# A nanobody against proteasome 26S subunit, non-ATPase 5

The target is proteasome 26S subunit, non-ATPase 5, a mammalian protein that helps assemble the proteasome. The site is a largely helical surface combining nonpolar side chains with polar ones such as serine and glutamine.

Target sequence, possibly a single domain: MRIGYQAKNASTELKIRCLDAVSSLLYLPPEQQTDDLLRMTESWFSSLSQDPLELFRGISSQPFPELHCAALKVFTAIANQPWAQKLMFNSPGFVEYVMDRSVERDKASKDAKYELVKALANSKTIAEIFGNPNYLRLRTYLSEGPYYVKPVSTTAVEGAE

The binder is a 124-residue nanobody, which starts as: QVQLQESGGGLVQTGGSLRLSCKASGRISRFDLMAWSRQAPGKQREFVASIDWSNDRTYYSGSVKGRFTVSRDNAKETVYLQMNDLKPEDSAVYYCAALSASGSLDEEVLSAYWGRGTQVTVSS

Computed backbone of the complex, before any changes:
Amino acid sequence: MRIGYQAKNASTELKIRCLDAVSSLLYLPPEQQTDDLLRMTESWFSSLSQDPLELFRGISSQPFPELHCAALKVFTAIANQPWAQKLMFNSPGFVEYVMDRSVERDKASKDAKYELVKALANSKTIAEIFGNPNYLRLRTYLSEGPYYVKPVSTTAVEGAE
Amino acid sequence: QVQLQESGGGLVQTGGSLRLSCKASGRISRFDLMAWSRQAPGKQREFVASIDWSNDRTYYSGSVKGRFTVSRDNAKETVYLQMNDLKPEDSAVYYCAALSASGSLDEEVLSAYWGRGTQVTVSS
């Protein structure tokens, strides 16, 4: 069985399947991360557009949770690769996008974001590339879990005892 | 519409060889890359080998480098994976994938194609 699509009229489902293919092709488990394969995945990612991080962020902003999740899966596939971490760190606003829990509103999207955070936080190179403050933000995100809601302070009134 | 047809899987003894084929039912020269991946039961899908269509550069995972060779035959519109010196840990379902980009993903012209997979079983 083969999966072939006519691209013009099945765009959302086709985009999801394309994103899944991209994720599968870019993913390297840590034991496969030779210099040669890291150069390969970097080259492929760079060829997808002039700014592939913003391409996938743009796709994720469309009003379909499945598309959002598929775009996060692309980021997760490359999250433990040092070249991708450098690209993410140097892309304006990207780290804040990763840390921002309010972007995801449904369970599947929260789960997908958590997998991205976990992949980043567990990388051996993330503290060096993102810096220690951002590494600690990732670790805090992990410890709080995918569904954490920041409590509203009930002690905001001055002098409450 | 483009279809990918995989063949050549089967049962083989340790140390044996198999050649997998992935035939496209369209012009294969429209693809930017073609790749082989595999998935063993209970494991994540992993990269095996790829060929970049624009420059014929090939890439291999460390576990198969030196034993597997990816190639193409434009006349037959086919990509091959020659697998030599097979080991039990090579047992998996092997998938062929192709990615064709004639624009950006947000322009709805990107196509991804998958084979359904072919089983390779290496016995001791």

Residues are numbered sequentially along each chain, not by an antibody scheme. Every structure and outcome here is computed, not measured. Each mutant is built on and compared with the baseline, the best design up to that point.

## The loops and the target's Lys15

Does leucine in place of the binder's Asp32, with asparagine in place of Glu108, sacrifice binding strength? No, predicted strength improves, and this mutant becomes the baseline. In CDR1, Leu32 grazes the target's Ser47, where aspartate had no steady partner. In CDR3, Asn108 gives up glutamate's contact with the target's Lys15, but the pose shifts and the binder's Asp106 forms a salt bridge to that lysine. Either mutation, or both, could account for the gain.

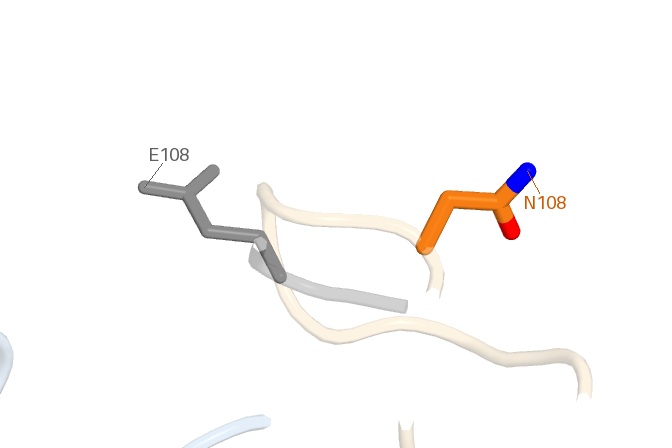
Asparagine (orange) in place of Glu108 (gray), with the old binder laid onto the new pose and no target residue (blue in close-ups) near enough to draw. The close-ups each come from a single predicted structure, whose polar contacts are dashed; a bond that most other predictions lack is treated as absent in the text.

Can you tell whether threonine in place of the binder's Tyr59, with isoleucine in place of Asp106, improves or worsens binding? It worsens predicted binding greatly, leaving no reliable pose. Tyr59, in CDR2, lay against the target's Leu37 and Met40, which short threonine may not reach. Isoleucine cannot keep the salt bridge to Lys15. Either loss could be responsible.

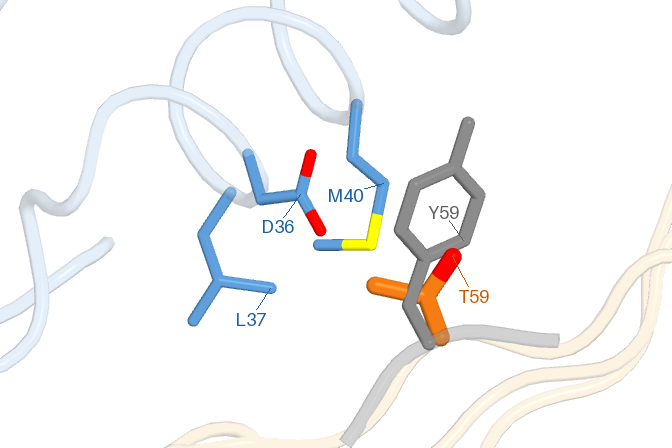
Threonine in place of Tyr59, laid onto the earlier pose beside the target's Asp36, Leu37 and Met40.

Does the nanobody bind better with threonine in place of its Leu32 and leucine in place of Asp106? No, it is predicted to bind far worse, and cannot be placed with confidence. Leu32 had only a light touch on the target's Ser47, while Asp106 paired with Lys15. A second setback involving Asp106 suggests that its charge helps this baseline, though it is never mutated alone.

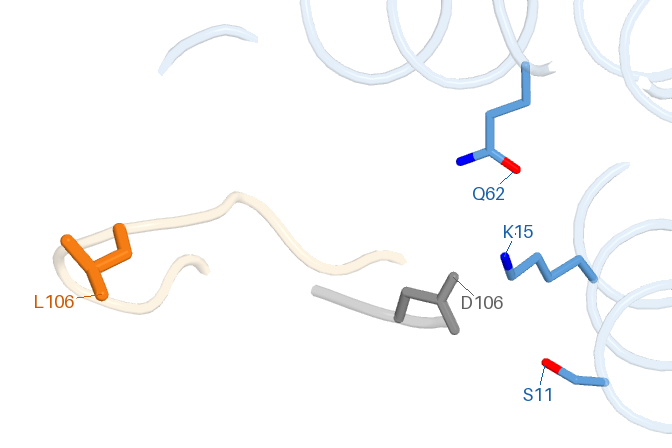
Leucine in place of Asp106, laid onto the earlier pose near the target's Ser11, Lys15 and Gln62.

How does a mutant with valine in place of the binder's Asp52 and serine in place of Tyr113 stack up against the baseline? It is roughly level in the prediction, so the baseline stays. Old and new side chains alike only skim the target, position 52 (CDR2) at Trp44 and position 113 (CDR3) at Ala21. The pose shifts, and the binder's Leu110 gains packing and a backbone hydrogen bond with the target's Ile3. That may offset the loss of the Lys15 salt bridge and of Tyr59's contact with Leu37.

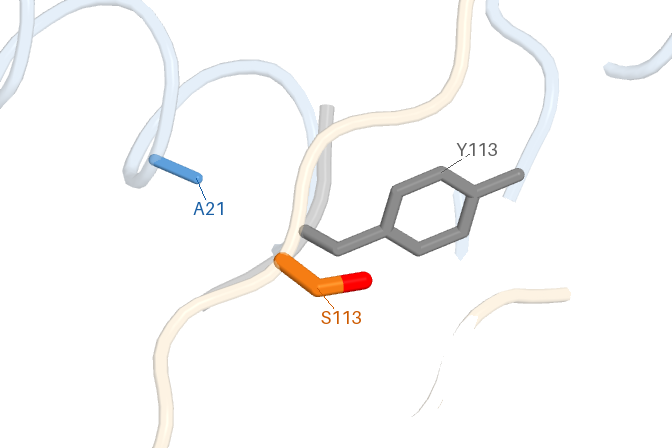
Serine in place of Tyr113, beside the target's Ala21.

## Facing the target's Leu25 and Trp44

Suppose phenylalanine goes in place of the binder's Ala35, and methionine in place of Leu105. Would that be an upgrade? No, the model gives a large downgrade and no dependable pose. Ala35, in CDR1, sat at the edge of the target's Leu25 and Trp44, where a bulky ring may not fit. Leu105, in CDR3, rested against Lys15, so its replacement may share the blame.

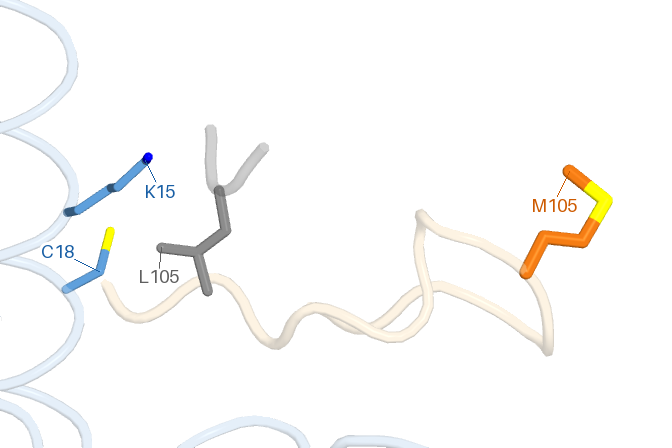
Methionine in place of Leu105, laid onto the earlier pose near the target's Lys15 and Cys18.

Does serine in place of the binder's Ala35, on its own, weaken or strengthen binding? It is predicted to weaken it. Serine brushes the target's Leu25 and Trp44 just as alanine did, but the pose moves and Asp106 loses Lys15. A hydroxyl may be unwelcome between these nonpolar neighbors, and both mutants at this position are consistent with a need for something small and nonpolar.

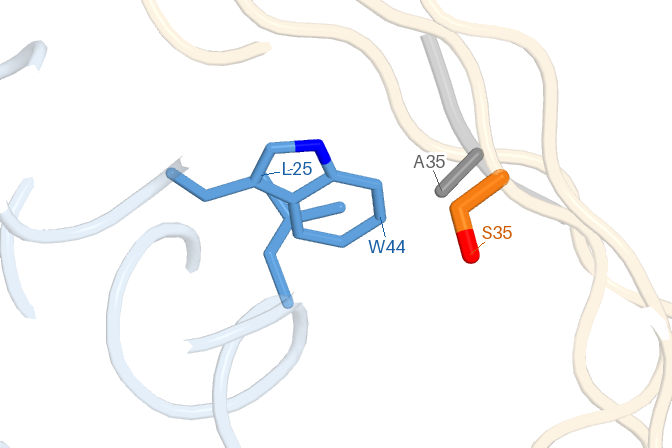
Serine in place of Ala35, beside the target's Leu25 and Trp44.

Does phenylalanine in place of the binder's Leu33, with valine in place of Leu99, cost binding strength? No, computed strength improves greatly, and both mutations enter the baseline. In CDR1, Phe33 keeps leucine's contact with the target's Trp44, now offering an aromatic ring. In CDR3, Val99 only grazes the target's Leu25 and Leu48, which leucine pressed against. The binder resettles, and its Asp52 gains a hydrogen bond to Trp44. The smaller valine may make room for the larger ring, though the credit cannot be divided. The salt bridge to Lys15 disappears, so it seems dispensable in this pose.

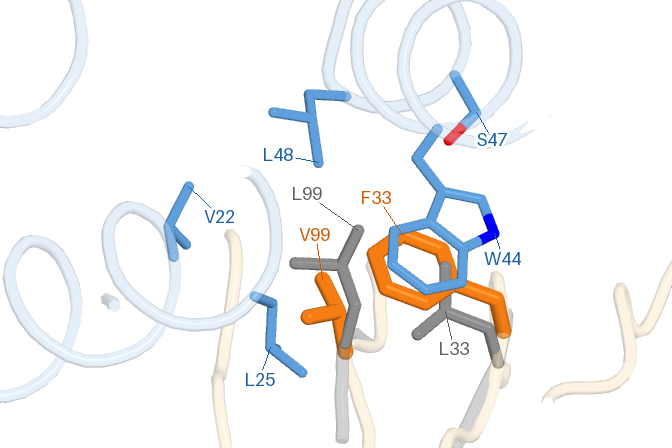
Phenylalanine in place of Leu33 and valine in place of Leu99, among the target's Val22, Leu25, Trp44, Ser47 and Leu48.

## CDR2, CDR3 and the target's helix from Ser43 to Leu48

Can you tell whether isoleucine in place of the binder's Leu110 helps or hurts binding? Neither; it looks neutral in the prediction and is not kept. Despite a shift in pose, both side chains lie against the target's Leu48. Their matching size and nonpolar character probably make them interchangeable in this part of CDR3.

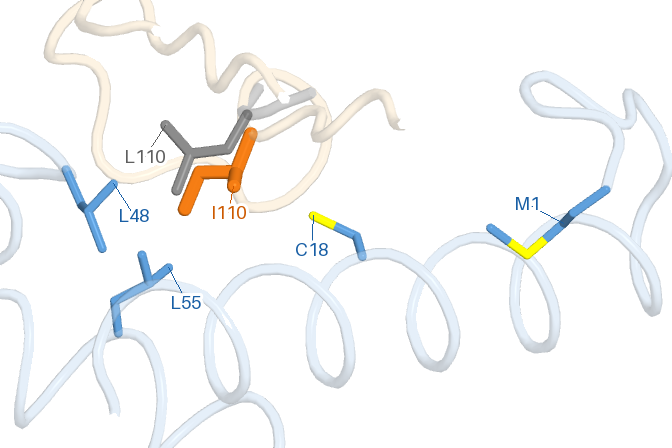
Isoleucine in place of Leu110, near the target's Met1, Cys18, Leu48 and Leu55.

Does the nanobody bind better with alanine in place of its Val99? No, modelled binding is worse. Valine lightly touched the target's Leu25 and Leu48, whereas alanine reaches only Leu25. As the pose adjusts, the binder's Phe33 picks up Leu25, and its Ala112 moves from the target's Cys18 to Ala21. Alanine may leave too much space unfilled.

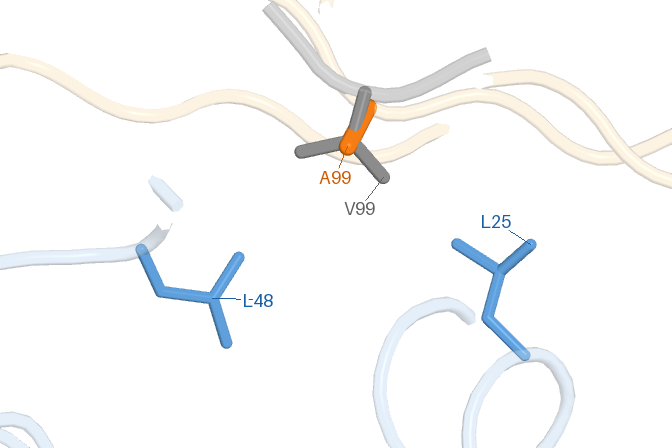
Alanine in place of Val99, near the target's Leu25 and Leu48.

How does threonine in place of the binder's Asp52, with isoleucine in place of Leu110, compare with the baseline? It falls behind in predicted binding. Ile110 still meets the target's Leu48 and was neutral alone, which points to Thr52. Threonine merely skims the target's Trp44, losing the hydrogen bond that aspartate made. Valine was tolerated here earlier, but that baseline had no such bond to lose.

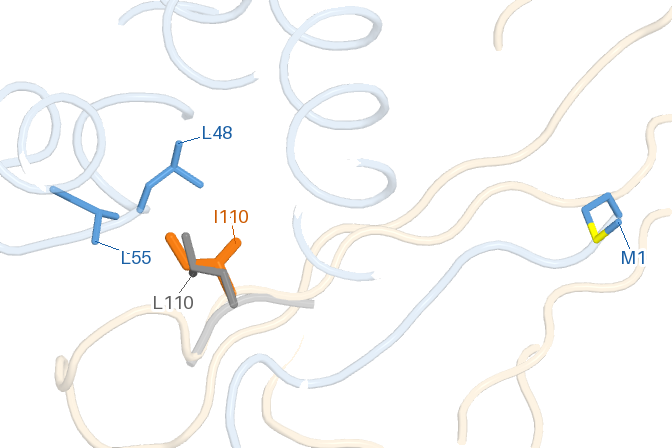
Isoleucine in place of Leu110, near the target's Met1, Leu48 and Leu55.

Suppose the binder has leucine in place of Phe33 and arginine in place of Asp52. Is that an upgrade? No, it is a steep predicted downgrade, with no trustworthy pose. Both original residues engaged the target's Trp44. Leucine removes the aromatic ring, while arginine replaces a hydrogen-bond acceptor with a long, positive donor. Their separate effects are unknown.

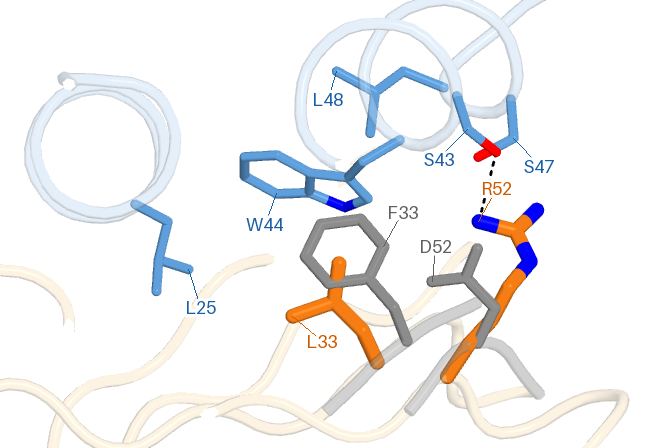
Leucine in place of Phe33 and arginine in place of Asp52, laid onto the earlier pose by the target's Leu25, Ser43, Trp44, Ser47 and Leu48.

Does asparagine in place of the binder's Leu110 weaken or strengthen binding? It weakens it, according to the model. Asn110 keeps contact with the target's Leu48 and adds hydrogen bonds to the backbone of Ser47 and Leu48. However, the pose shifts, and despite new packing elsewhere, the binder's Asp52 loses Trp44 and its Ala112 loses Cys18. The new bonds apparently do not make up for a nonpolar side chain.

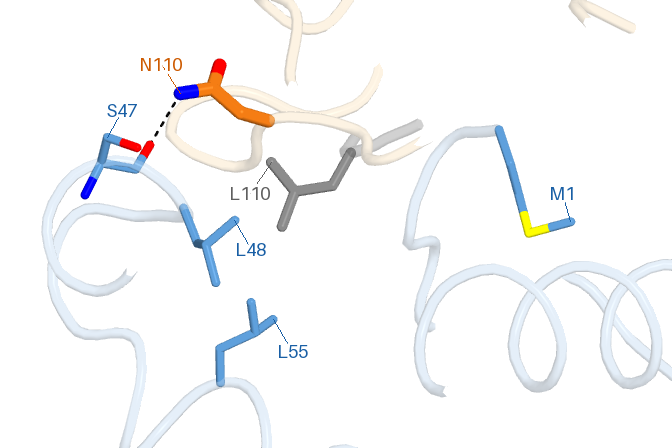
Asparagine in place of Leu110, near the target's Met1, Ser47, Leu48 and Leu55.

Does glycine in place of the binder's Val99, with tyrosine in place of Val109, sacrifice binding strength? Yes, predicted strength drops. Glycine loses valine's light contacts with the target's Leu25 and Leu48. Tyr109, in CDR3, only brushes Lys8 and Leu48, where valine had no steady partner. The shifted pose gains some contacts but loses others, including Asp52's hydrogen bond to Trp44. This fits the alanine result at position 99, although tyrosine may contribute.

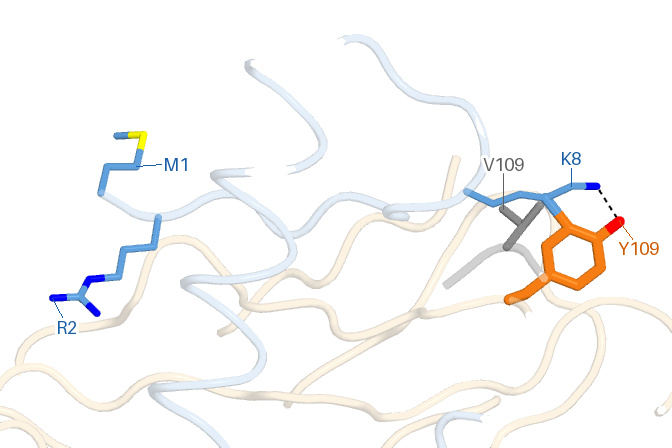
Tyrosine in place of Val109, near the target's Met1, Arg2 and Lys8.

Can you tell whether threonine in place of the binder's Leu110 improves or worsens binding? It worsens computed binding. Threonine stays against the target's Leu48 and hydrogen-bonds to its backbone, while the pose shifts and the binder's Ala112 trades Cys18 for Ala21. With isoleucine neutral and both polar replacements behind, this position seems to favor nonpolar bulk.

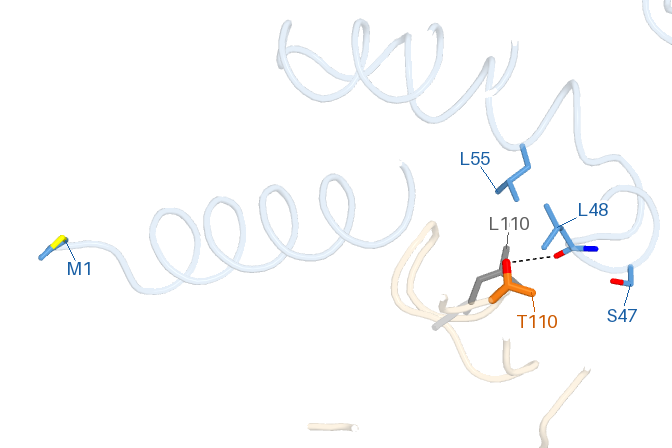
Threonine in place of Leu110, near the target's Met1, Ser47, Leu48 and Leu55.

Does the nanobody bind better with glutamate in place of its Asp52? Yes, it is predicted to, and this mutant becomes the baseline. Aspartate hydrogen-bonded to the target's Trp44, whereas glutamate lies along that ring and bonds to Ser43. The binder's framework Arg45 also gains a hydrogen bond to the target's Ser24. One extra methylene probably lets the acid reach a new partner while adding packing.

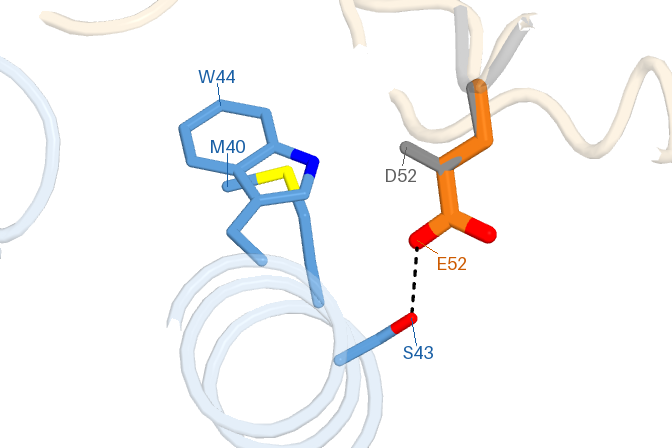
Glutamate in place of Asp52, beside the target's Met40, Ser43 and Trp44.

## The rim of CDR3, and CDR1

How does tyrosine in place of the binder's Ser111, with lysine in place of Tyr113, stack up against the baseline? It is about level in the model and is not carried forward. Tyr111 loses serine's faint contact with the target's Cys18, while Lys113 grazes Ala21, where tyrosine had no steady contact. The binder's Trp114 gains packing with the target's Ser24 as Arg45 loses its bond there. Both mutated positions appear peripheral.

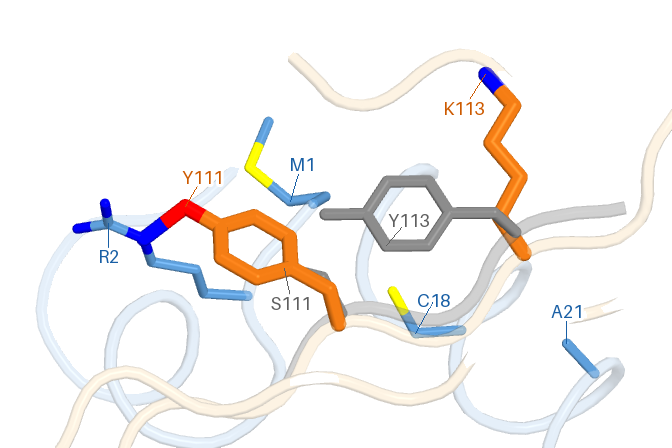
Tyrosine in place of Ser111 and lysine in place of Tyr113, near the target's Met1, Arg2, Cys18 and Ala21.

Suppose glutamine goes in place of the binder's Phe33, and tyrosine in place of Glu107. Would that be an upgrade? No, the prediction is a severe downgrade with no credible pose. Phe33 rested against the target's Trp44, while Glu107, in CDR3, had no steady contact. Exchanging the ring for a polar amide is the likelier cause, though this pair cannot prove it.

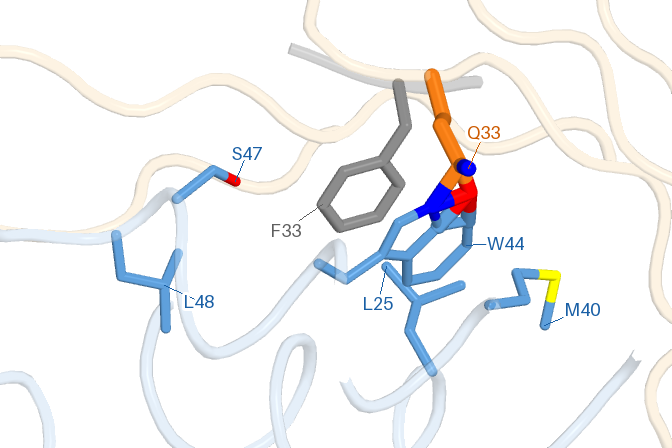
Glutamine in place of Phe33, laid onto the earlier pose among the target's Leu25, Met40, Trp44, Ser47 and Leu48.

## What the target wants

The best design carries Leu32, Phe33, Glu52, Val99 and Asn108. It has a confidently modelled interface and is predicted to bind far better than the starting nanobody.

Its sequence: QVQLQESGGGLVQTGGSLRLSCKASGRISRFLFMAWSRQAPGKQREFVASIEWSNDRTYYSGSVKGRFTVSRDNAKETVYLQMNDLKPEDSAVYYCAAVSASGSLDENVLSAYWGRGTQVTVSS

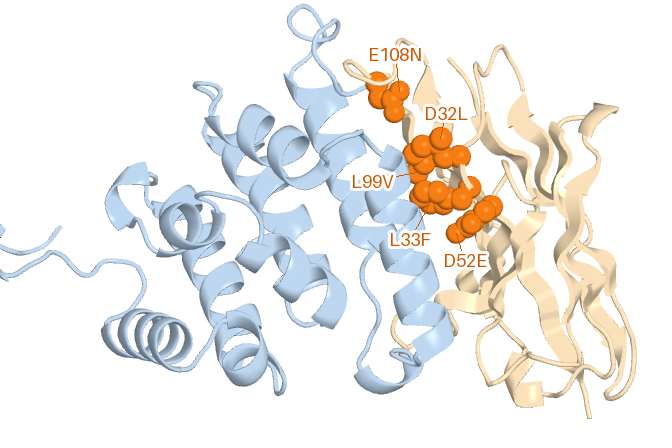
The final complex, with the target in pale blue, the binder in pale orange and side chains that differ from the start as orange spheres.

The predictions favor close packing around the target's Trp44, with phenylalanine at binder position 33, alanine at 35 and glutamate at 52, which also bonds to the target's Ser43. Near the target's Leu25 and Leu48, they favor valine at 99 over smaller residues, and leucine or isoleucine at 110. The binder's Leu32 also ends up against Leu48, and Asn108 bonds to that residue's backbone.

The binder's Phe47 and Tyr59 cover the target's Met40, its Ala97 and Trp114 meet Leu25, and its Arg45 bonds to Ser24, though none of these is tested alone. Binder positions 111 and 113 appear tolerant.

The predictions argue against polar side chains at 35 and 110, even when those at 110 add hydrogen bonds, and against shrinking Val99 or putting threonine at 52. More tentatively, since these mutations come only in pairs, they disfavor bulk at 35, arginine at 52 and losing the aromatic ring at 33 or 59.